Biochemist: The target is a minor capsid protein from Micrococcaceae, possibly just one domain of it.

Target sequence: MGFQIDLLTGIAAHLHAGNVGMWSPTNVYGVDDVAITIDQLPIGSEGTPKGPDKAIAMTLYPVTDSGSTDSVIGMQLRIRGARNNRATVKDIADRAFDALHDLQAVDLGGIPLVRAWRQSGANLPPDDNNRQHASENYYLQVTRTGTNRRD

Starting binder: MRRRRHFSDAEFKVLVRALARNAKPPARPGGDYDDFDIDTDNMTPEEQALLQRFFFVPGFDDYSESEQELFTVIGSGDLFAFLRALERRLS

Backbone model:
Amino acid sequence: MGFQIDLLTGIAAHLHAGNVGMWSPTNVYGVDDVAITIDQLPIGSEGTPKGPDKAIAMTLYPVTDSGSTDSVIGMQLRIRGARNNRATVKDIADRAFDALHDLQAVDLGGIPLVRAWRQSGANLPPDDNNRQHASENYYLQVTRTGTNRRD
Amino acid sequence: MRRRRHFSDAEFKVLVRALARNAKPPARPGGDYDDFDIDTDNMTPEEQALLQRFFFVPGFDDYSESEQELFTVIGSGDLFAFLRALERRLS
Repeated sequence: MGFQIDLLTGIAAHLHAGNVGMWSPTNVYGVDDVAITIDQLPIGSEGTPKGPDKAIAMTLYPVTDSGSTDSVIGMQLRIRGARNNRATVKDIADRAFDALHDLQAVDLGGIPLVRAWRQSGANLPPDDNNRQHASENYYLQVTRTGTNRRD
Repeated sequence: MRRRRHFSDAEFKVLVRALARNAKPPARPGGDYDDFDIDTDNMTPEEQALLQRFFFVPGFDDYSESEQELFTVIGSGDLFAFLRALERRLS
């Protein structure tokens, strides 16, 4: 698999092991799960069959790509909480923070992580189903090898 | 082929101004934690809808170049980067 999917899969497994949410490689989630997904939030309890309202969608973006083996990769967590419950988005964000902030010297999907830290966040307006959203952004300093870039 | 634009120039201007108007700068530059406090009471329904639509674009590669810049600027939490993104789009 490619670098981005390996990194995202590693992060998803880490969040699952830390009880932040549920990572399902087959994309099967129960209505009470905090679904961890790549790029897109799942259809929630408005779906047929009903899906999870609580979710974290992960999206990677570039921040810096130096001439060294280290890169800083941005990751946005789009977090959705339960209907009519403003606290659930904050609870999920706090658990993600506990699992990710200052994480150091671990392997994520075969990619060595130097350090992760929370860079920014935003509380967003509720959606049409009165579920709160948040954007929580983490910077991930990783070692990326196997390119023409060496120091 | 150019990446698809999801927002007209007018929509992009509304979105950036809403974000910049409701974003708070970090307490310490380069700190471990920046937090935006977006005040939804001050956003119009149009602004709220644009913000929601922006965050529901499926992935980073699906944004246009200027939208990708805005996405990364949101991630940085830097108020001056918001202003620069608006200037670049409108120039």

Structural biologist: Every structure and binding outcome here is computed rather than measured.

Biochemist: What does the binder mutation S76I do?

Structural biologist: Ser76, in the binder's third helix, makes a backbone hydrogen bond to the target's Gln119. The mutation is predicted to impair binding. Ile76 keeps that bond, and its backbone and Gly75's now reach the target's Tyr139. These contacts don't explain the loss, though a branched side chain may fit awkwardly here.

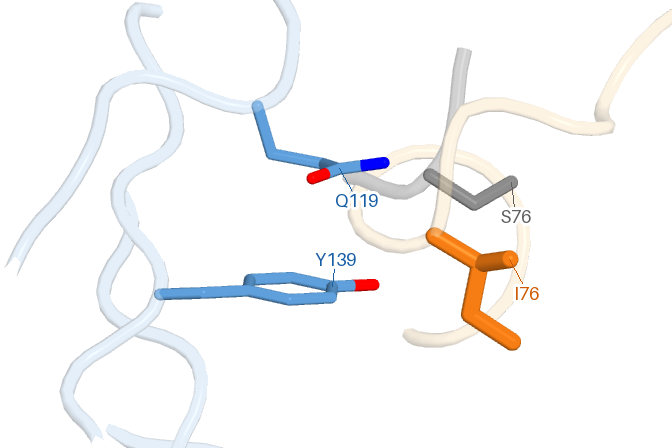
S76I beside target Gln119 and Tyr139, with the old side chain gray, the new one orange and target residues blue. In every panel, a dashed line is a polar contact in that particular model; the text follows the consensus of the predictions, so the two can differ.

Biochemist: What about I38K with F71Y?

Structural biologist: The binder's loop residue Ile38 rests on target Ala122, and Phe71, in the third helix, lies against target Thr59, Tyr61 and Gln76. The predicted loss is large, and the binder finds no reliable placement. Both mutations add polarity to packing contacts, so either could be responsible.

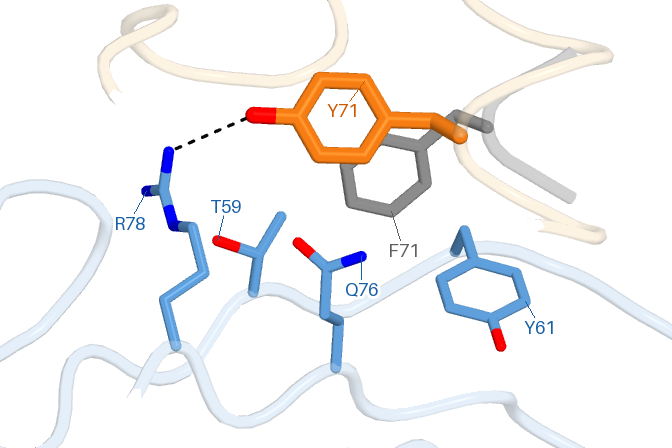
F71Y with target Thr59, Tyr61, Gln76 and Arg78.

Biochemist: And Q52E, in the binder's second helix?

Structural biologist: Gln52 only grazes the target's Pro125, Asp127 and His133. The mutation is predicted to be severely damaging, leaving the binding mode uncertain. Glutamate has nearly the same shape, so the likely problem is its negative charge near Asp127.

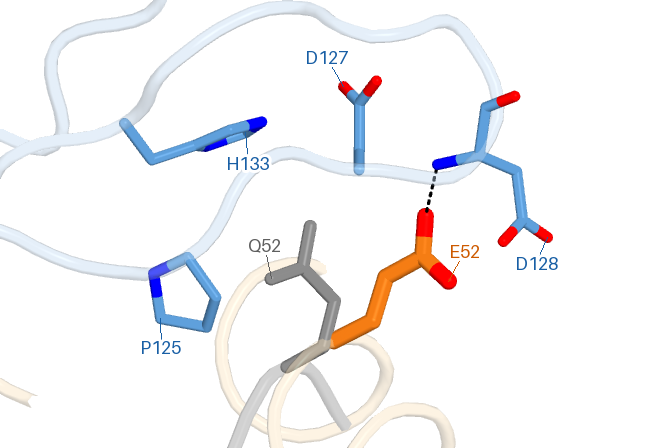
Q52E with target Pro125, Asp127, Asp128 and His133.

Biochemist: How do D34P and D78V fare together?

Structural biologist: Both aspartates lie in binder loops, without lasting target contact. The predicted effect is negative. Pro34 brushes target Gln119 and Ser120, Val78 stays clear, and binder Asp35 gains a hydrogen bond to the backbone of target Gly121. However, the binder's Ile38, Gln48 and Leu51 lose their packing on Ala122, Pro125 and Leu124. Proline may reshape the loop, but the mutations aren't separated.

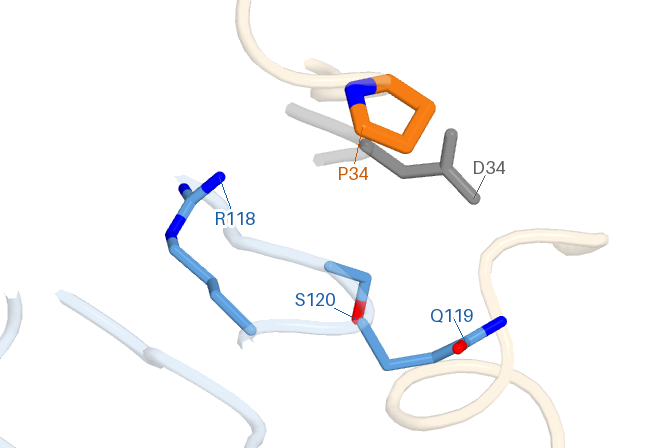
D34P with target Arg118, Gln119 and Ser120.

Biochemist: What happens with F56A?

Structural biologist: Phe56, in the binder's second helix, leans on target His133. The mutation is predicted to improve binding, and this variant becomes the running best. Ala56 makes no persistent contact, so no new interaction explains the gain. Perhaps the ring crowds this spot, and the helix settles better without it.

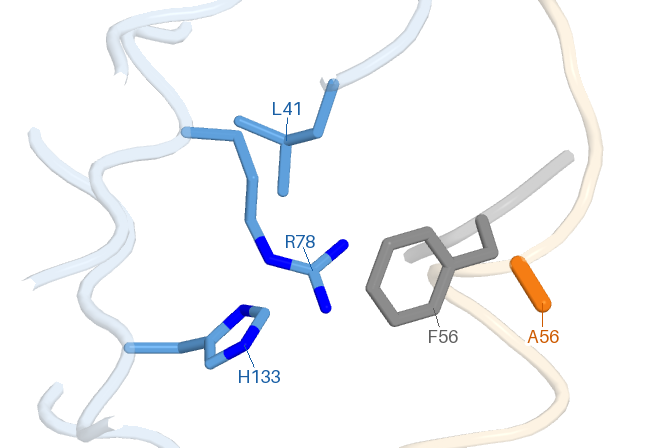
F56A with target Leu41, Arg78 and His133.

Biochemist: With Ala56 in place, what do P29K and S76F do?

Structural biologist: The binder's loop residue Pro29 has no regular partner, while Ser76 bonds to target Gln119 through its backbone. The pair is predicted to impair binding greatly. Lys29 stays unengaged; Phe76 keeps the bond and adds both packing and a backbone bond with target Tyr139. Given S76I, bulk at 76 is suspect, though losing proline's rigidity could also matter.

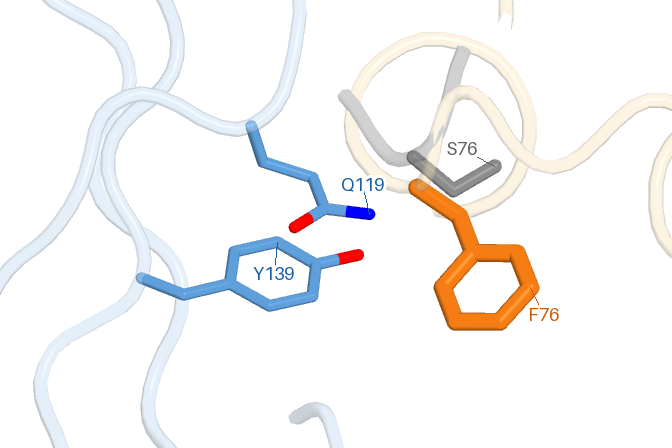
S76F with target Gln119 and Tyr139.

Biochemist: Suppose F71Y is paired with G77A?

Structural biologist: Binder Phe71 sits against target Thr59, Tyr61 and Gln76, and Gly77, in the loop after its helix, skims target Ser120. This is a heavy predicted loss, with no dependable arrangement of the complex. Both variants containing Tyr71 fare this way, suggesting that its hydroxyl fits poorly, but alanine could also strain a turn that needs glycine.

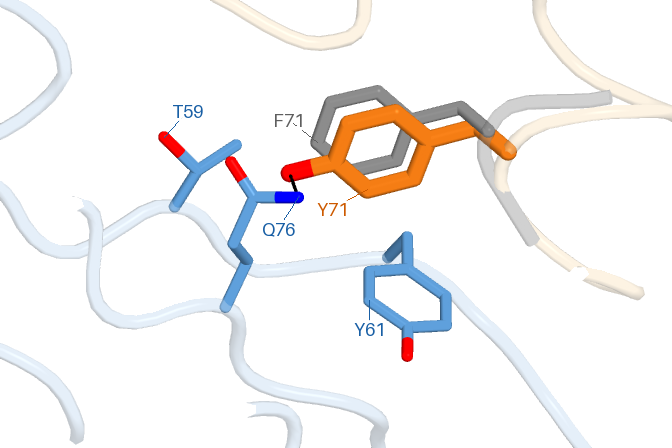
F71Y with target Thr59, Tyr61 and Gln76.

Biochemist: What does Q48W change?

Structural biologist: Gln48, in the binder's second helix, lies against target Pro125. The mutation is predicted to be damaging. Tryptophan still rests on that proline but finds no further partner. Aromatic rings often stack well on proline, so the contact alone doesn't account for the result.

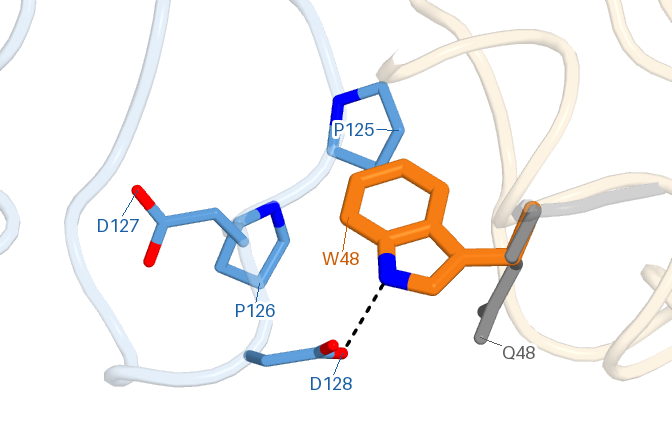
Q48W near target Pro125, Pro126, Asp127 and Asp128, with the old binder laid onto the new pose.

Biochemist: And F55T, further along that helix?

Structural biologist: Binder Phe55 nestles among target Gln76, Arg78 and Leu124, and its backbone hydrogen-bonds to Arg78. The predicted effect is negative. Threonine retains the Arg78 and Leu124 contacts but no longer reaches Gln76. The binder's Gly75 and Ser76 also lose their backbone bonds to target Ser120 and Gln119. The ring probably fills this site and helps position the neighbouring helix.

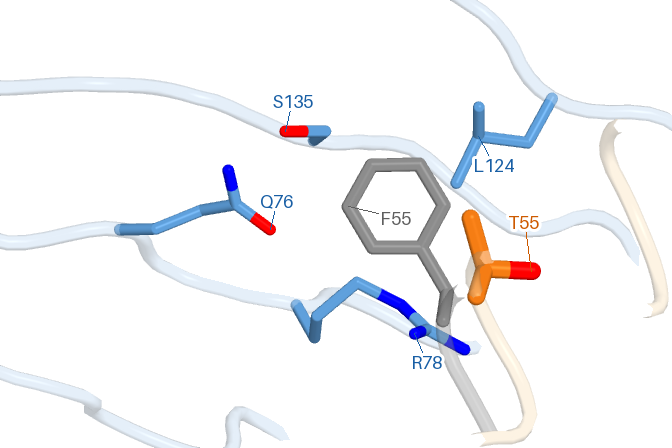
F55T with target Gln76, Arg78, Leu124 and Ser135.

Biochemist: What about R28L?

Structural biologist: In this design, the binder's loop residue Arg28 has no consistent contact with the target. The mutation is predicted to be tolerated, and the running best stays as it is. Leucine finds no partner either, which probably explains why removing the charge matters so little.

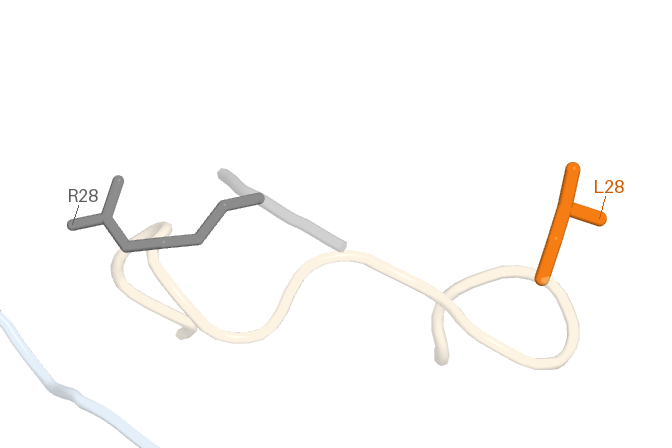
R28L, with the old binder laid onto the new pose and no target residue close enough to draw.

Biochemist: How does D37E fare in the same loop?

Structural biologist: Binder Asp37 forms a salt bridge with target Arg118, and both touches Gly121 and hydrogen-bonds to its backbone. Predicted binding is essentially unchanged, and the mutation isn't kept. Yet the longer Glu37 holds none of those contacts, and binder Phe71 slips off target Thr59. These interactions may contribute less than their appearance suggests.

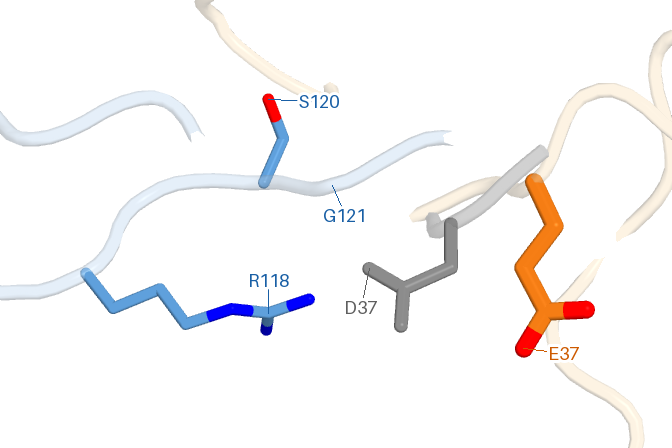
D37E with target Arg118, Ser120 and Gly121.

Biochemist: What comes of G31I with F55Q?

Structural biologist: The binder's loop residue Gly31 has no stable contact, whereas Phe55 packs against target Gln76, Arg78 and Leu124. The combination is predicted to impair binding. Ile31 remains free, and Gln55 keeps its backbone bond to Arg78 but packs only against Leu124. The binder shifts, gaining backbone bonds from Phe36 and Phe71 to target Asn123 and Gln76, while losing those to Ser120 and Gln119. This resembles F55T and suggests the missing ring matters, although G31I may contribute.

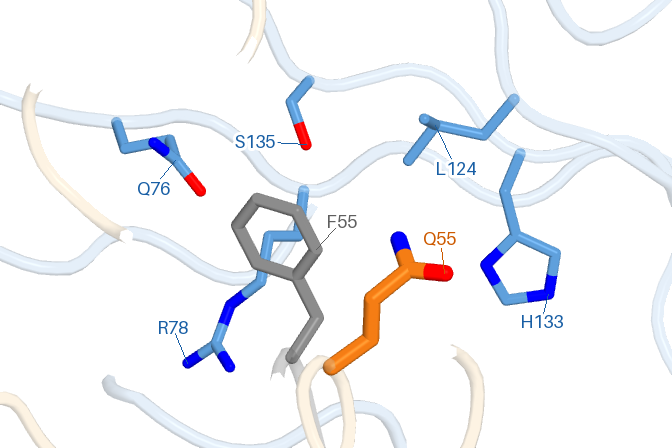
F55Q with target Gln76, Arg78, Leu124, His133 and Ser135.

Biochemist: And G75A together with S76I?

Structural biologist: At the end of the binder's third helix, the backbones of Gly75 and Ser76 bond to target Ser120 and Gln119, respectively. The predicted effect is strongly negative, and no convincing docked structure emerges. S76I is already unfavorable alone, and a methyl group at 75 may further obstruct the backbone's close approach to the target strand.

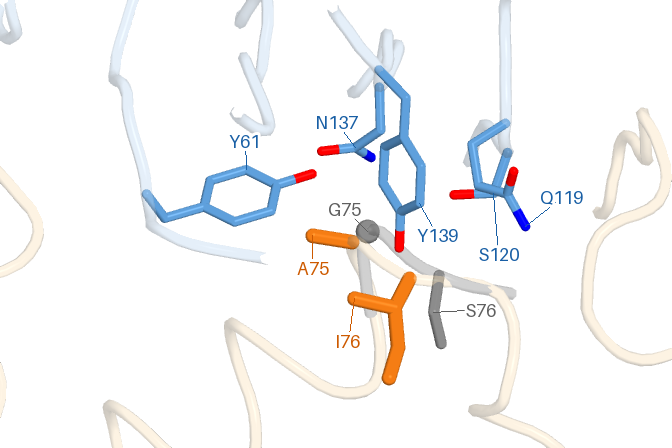
G75A and S76I with target Tyr61, Gln119, Ser120, Asn137 and Tyr139.

Biochemist: What does D35H do?

Structural biologist: Asp35, in the binder's long loop, hydrogen-bonds to target Gln119. The mutation brings a predicted gain and joins Ala56 in the running best. His35 bonds to the backbone of Gln119 and also lies against that residue. Imidazole may suit this strand because it offers a flat packing surface along with hydrogen bonding.

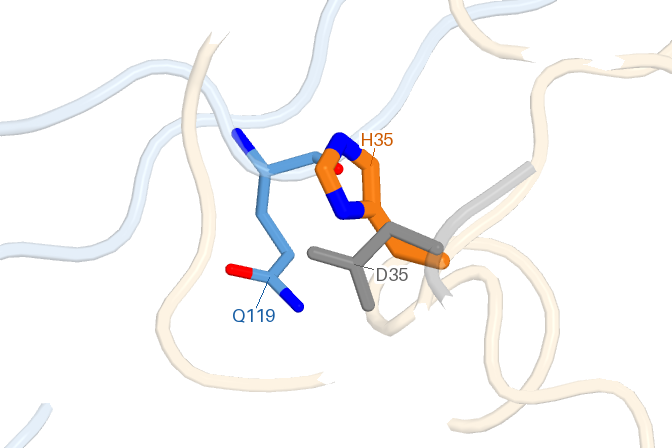
D35H with target Gln119.

Biochemist: On that background, what about T40S and F55Y?

Structural biologist: The binder's loop residue Thr40 touches and hydrogen-bonds to target Asn123. Phe55 packs against target Gln76, Arg78, Leu124 and here also Ser135. The pair is predicted to be advantageous, so both enter the running best. Ser40 keeps the hydrogen bonds without the packing, and Tyr55 preserves the ring's contacts and the backbone bond to Arg78. That arginine also gains hydrogen bonds from binder Tyr63 and the Val57 backbone. A better-seated Arg78 could explain the gain, but neither mutation can take the credit alone.

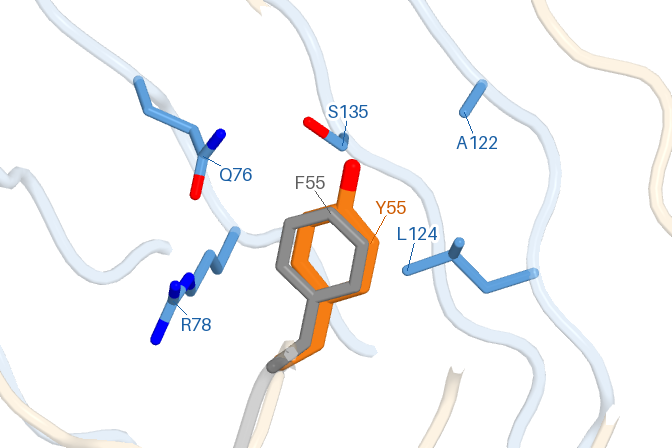
F55Y with target Gln76, Arg78, Ala122, Leu124 and Ser135.

Biochemist: How about K24Q?

Structural biologist: Lys24, in a binder loop, makes only glancing contact with target Asn123. The predicted effect is neutral, and the running best keeps lysine. Gln24 has no lasting contact, consistent with a peripheral position where charge matters little.

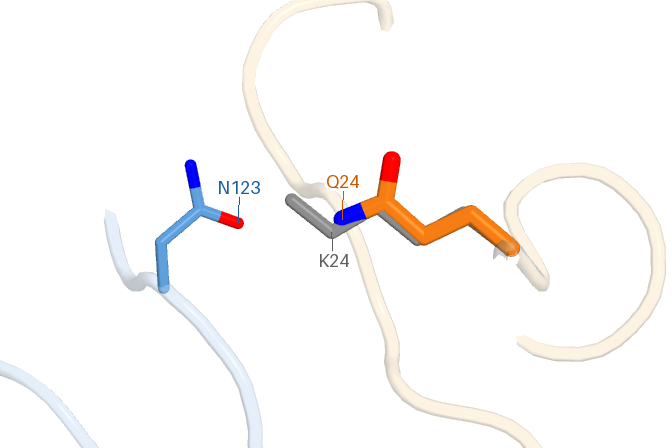
K24Q with target Asn123.

Biochemist: What happens when G30S accompanies F71Q?

Structural biologist: The binder's loop residue Gly30 lightly touches target His101, Trp117 and Arg118, while Phe71 rests against Tyr61 and Gln76. The pair is predicted to be highly damaging, and the binder's position becomes uncertain. Glutamine gives up a broad hydrophobic face, a plausible cause, but serine may disturb the loop too.

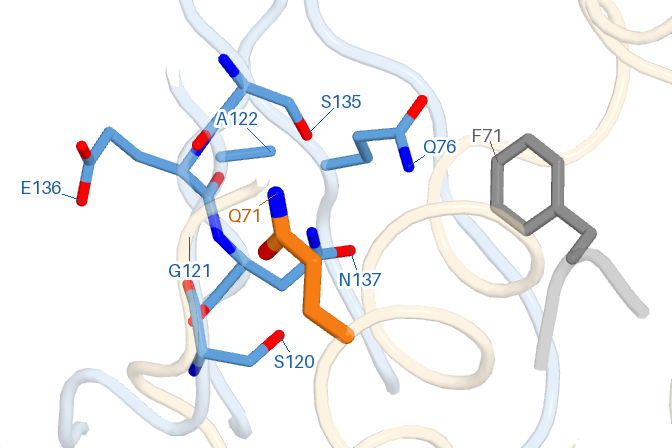
F71Q near target Gln76, Ser120, Gly121, Ala122 and Ser135, with the variant laid onto the earlier design's pose.

Biochemist: And G30S with F7L?

Structural biologist: Phe7, near the binder's N-terminus, has no sustained target contact, and Gly30 sits at the fringe of target His101, Trp117 and Arg118. The predicted loss is large. Neither new residue engages the target, and the binder moves. Its Tyr33 and Asp34 pick up contacts with target Ser120, Glu136 and Gly121. Meanwhile its Arg28, which is engaged in the running best, loses a salt bridge to target Asp94 and packing on Phe97. The loop may need glycine's flexibility, or Leu7 may alter the fold.

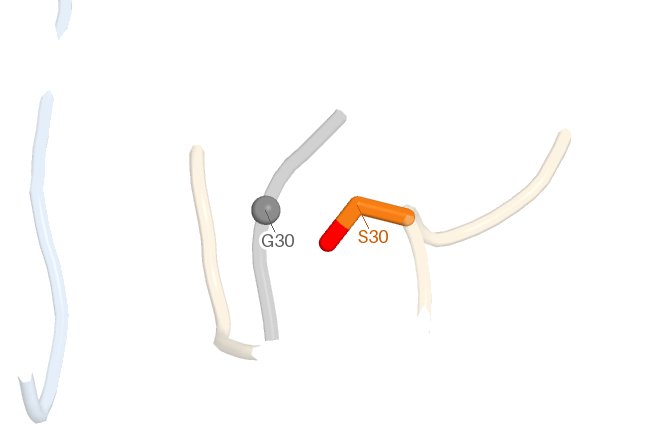
G30S, with the old binder laid onto the new pose and no target residue close enough to draw.

Biochemist: Which design is best overall?

Structural biologist: The one carrying D35H, T40S, F55Y and F56A. It is predicted to bind far better than the starting binder, with a confidently modelled interface.

Final binder: MRRRRHFSDAEFKVLVRALARNAKPPARPGGDYDHFDIDSDNMTPEEQALLQRFYAVPGFDDYSESEQELFTVIGSGDLFAFLRALERRLS

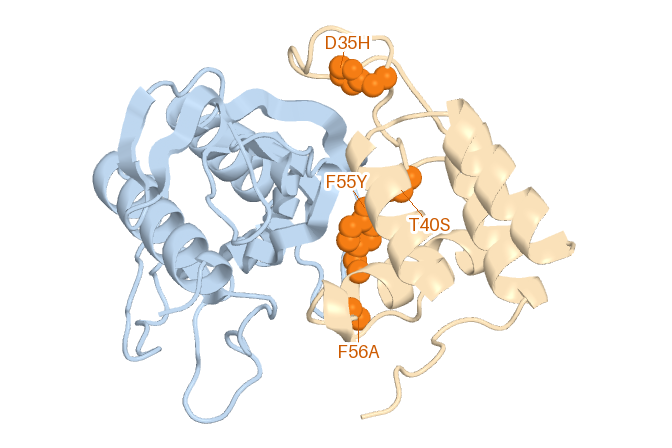
The final complex, with the target pale blue, the binder pale orange and side chains that differ from the start shown as orange spheres.

Biochemist: What does this target want from a binder?

Structural biologist: The predictions favor aromatic packing on its strands. That means a ring at binder position 55, among target Gln76, Arg78, Leu124 and Ser135, and phenylalanine at 71, against Tyr61 and Gln76. Binder Phe60 and Thr72 also cover Tyr61, while Gln48, Leu51 and Gln52 line the target's Leu124 to Pro126 loop.

They also favor close backbone hydrogen bonding. Binder residues 74 to 76 meet target Gln119, Ser120 and Tyr139, apparently helped by the small Gly75 and Ser76. The binder's loop from Asp37 to Asp41 follows target Gly121 to Asn123, with hydrophobic Ile38 on Ala122. Alanine is preferred to phenylalanine at 56, and histidine to aspartate at 35, although His35 has no steady contact in the final model. Arg28 pairs with target Asp94 and Glu136 there, but its importance is uncertain.

The predictions argue against negative charge at 52, tryptophan at 48, bulk at 76 and losing the ring at 55. Replacing Phe71 or Gly30 also looks risky, though that evidence comes only from paired mutations.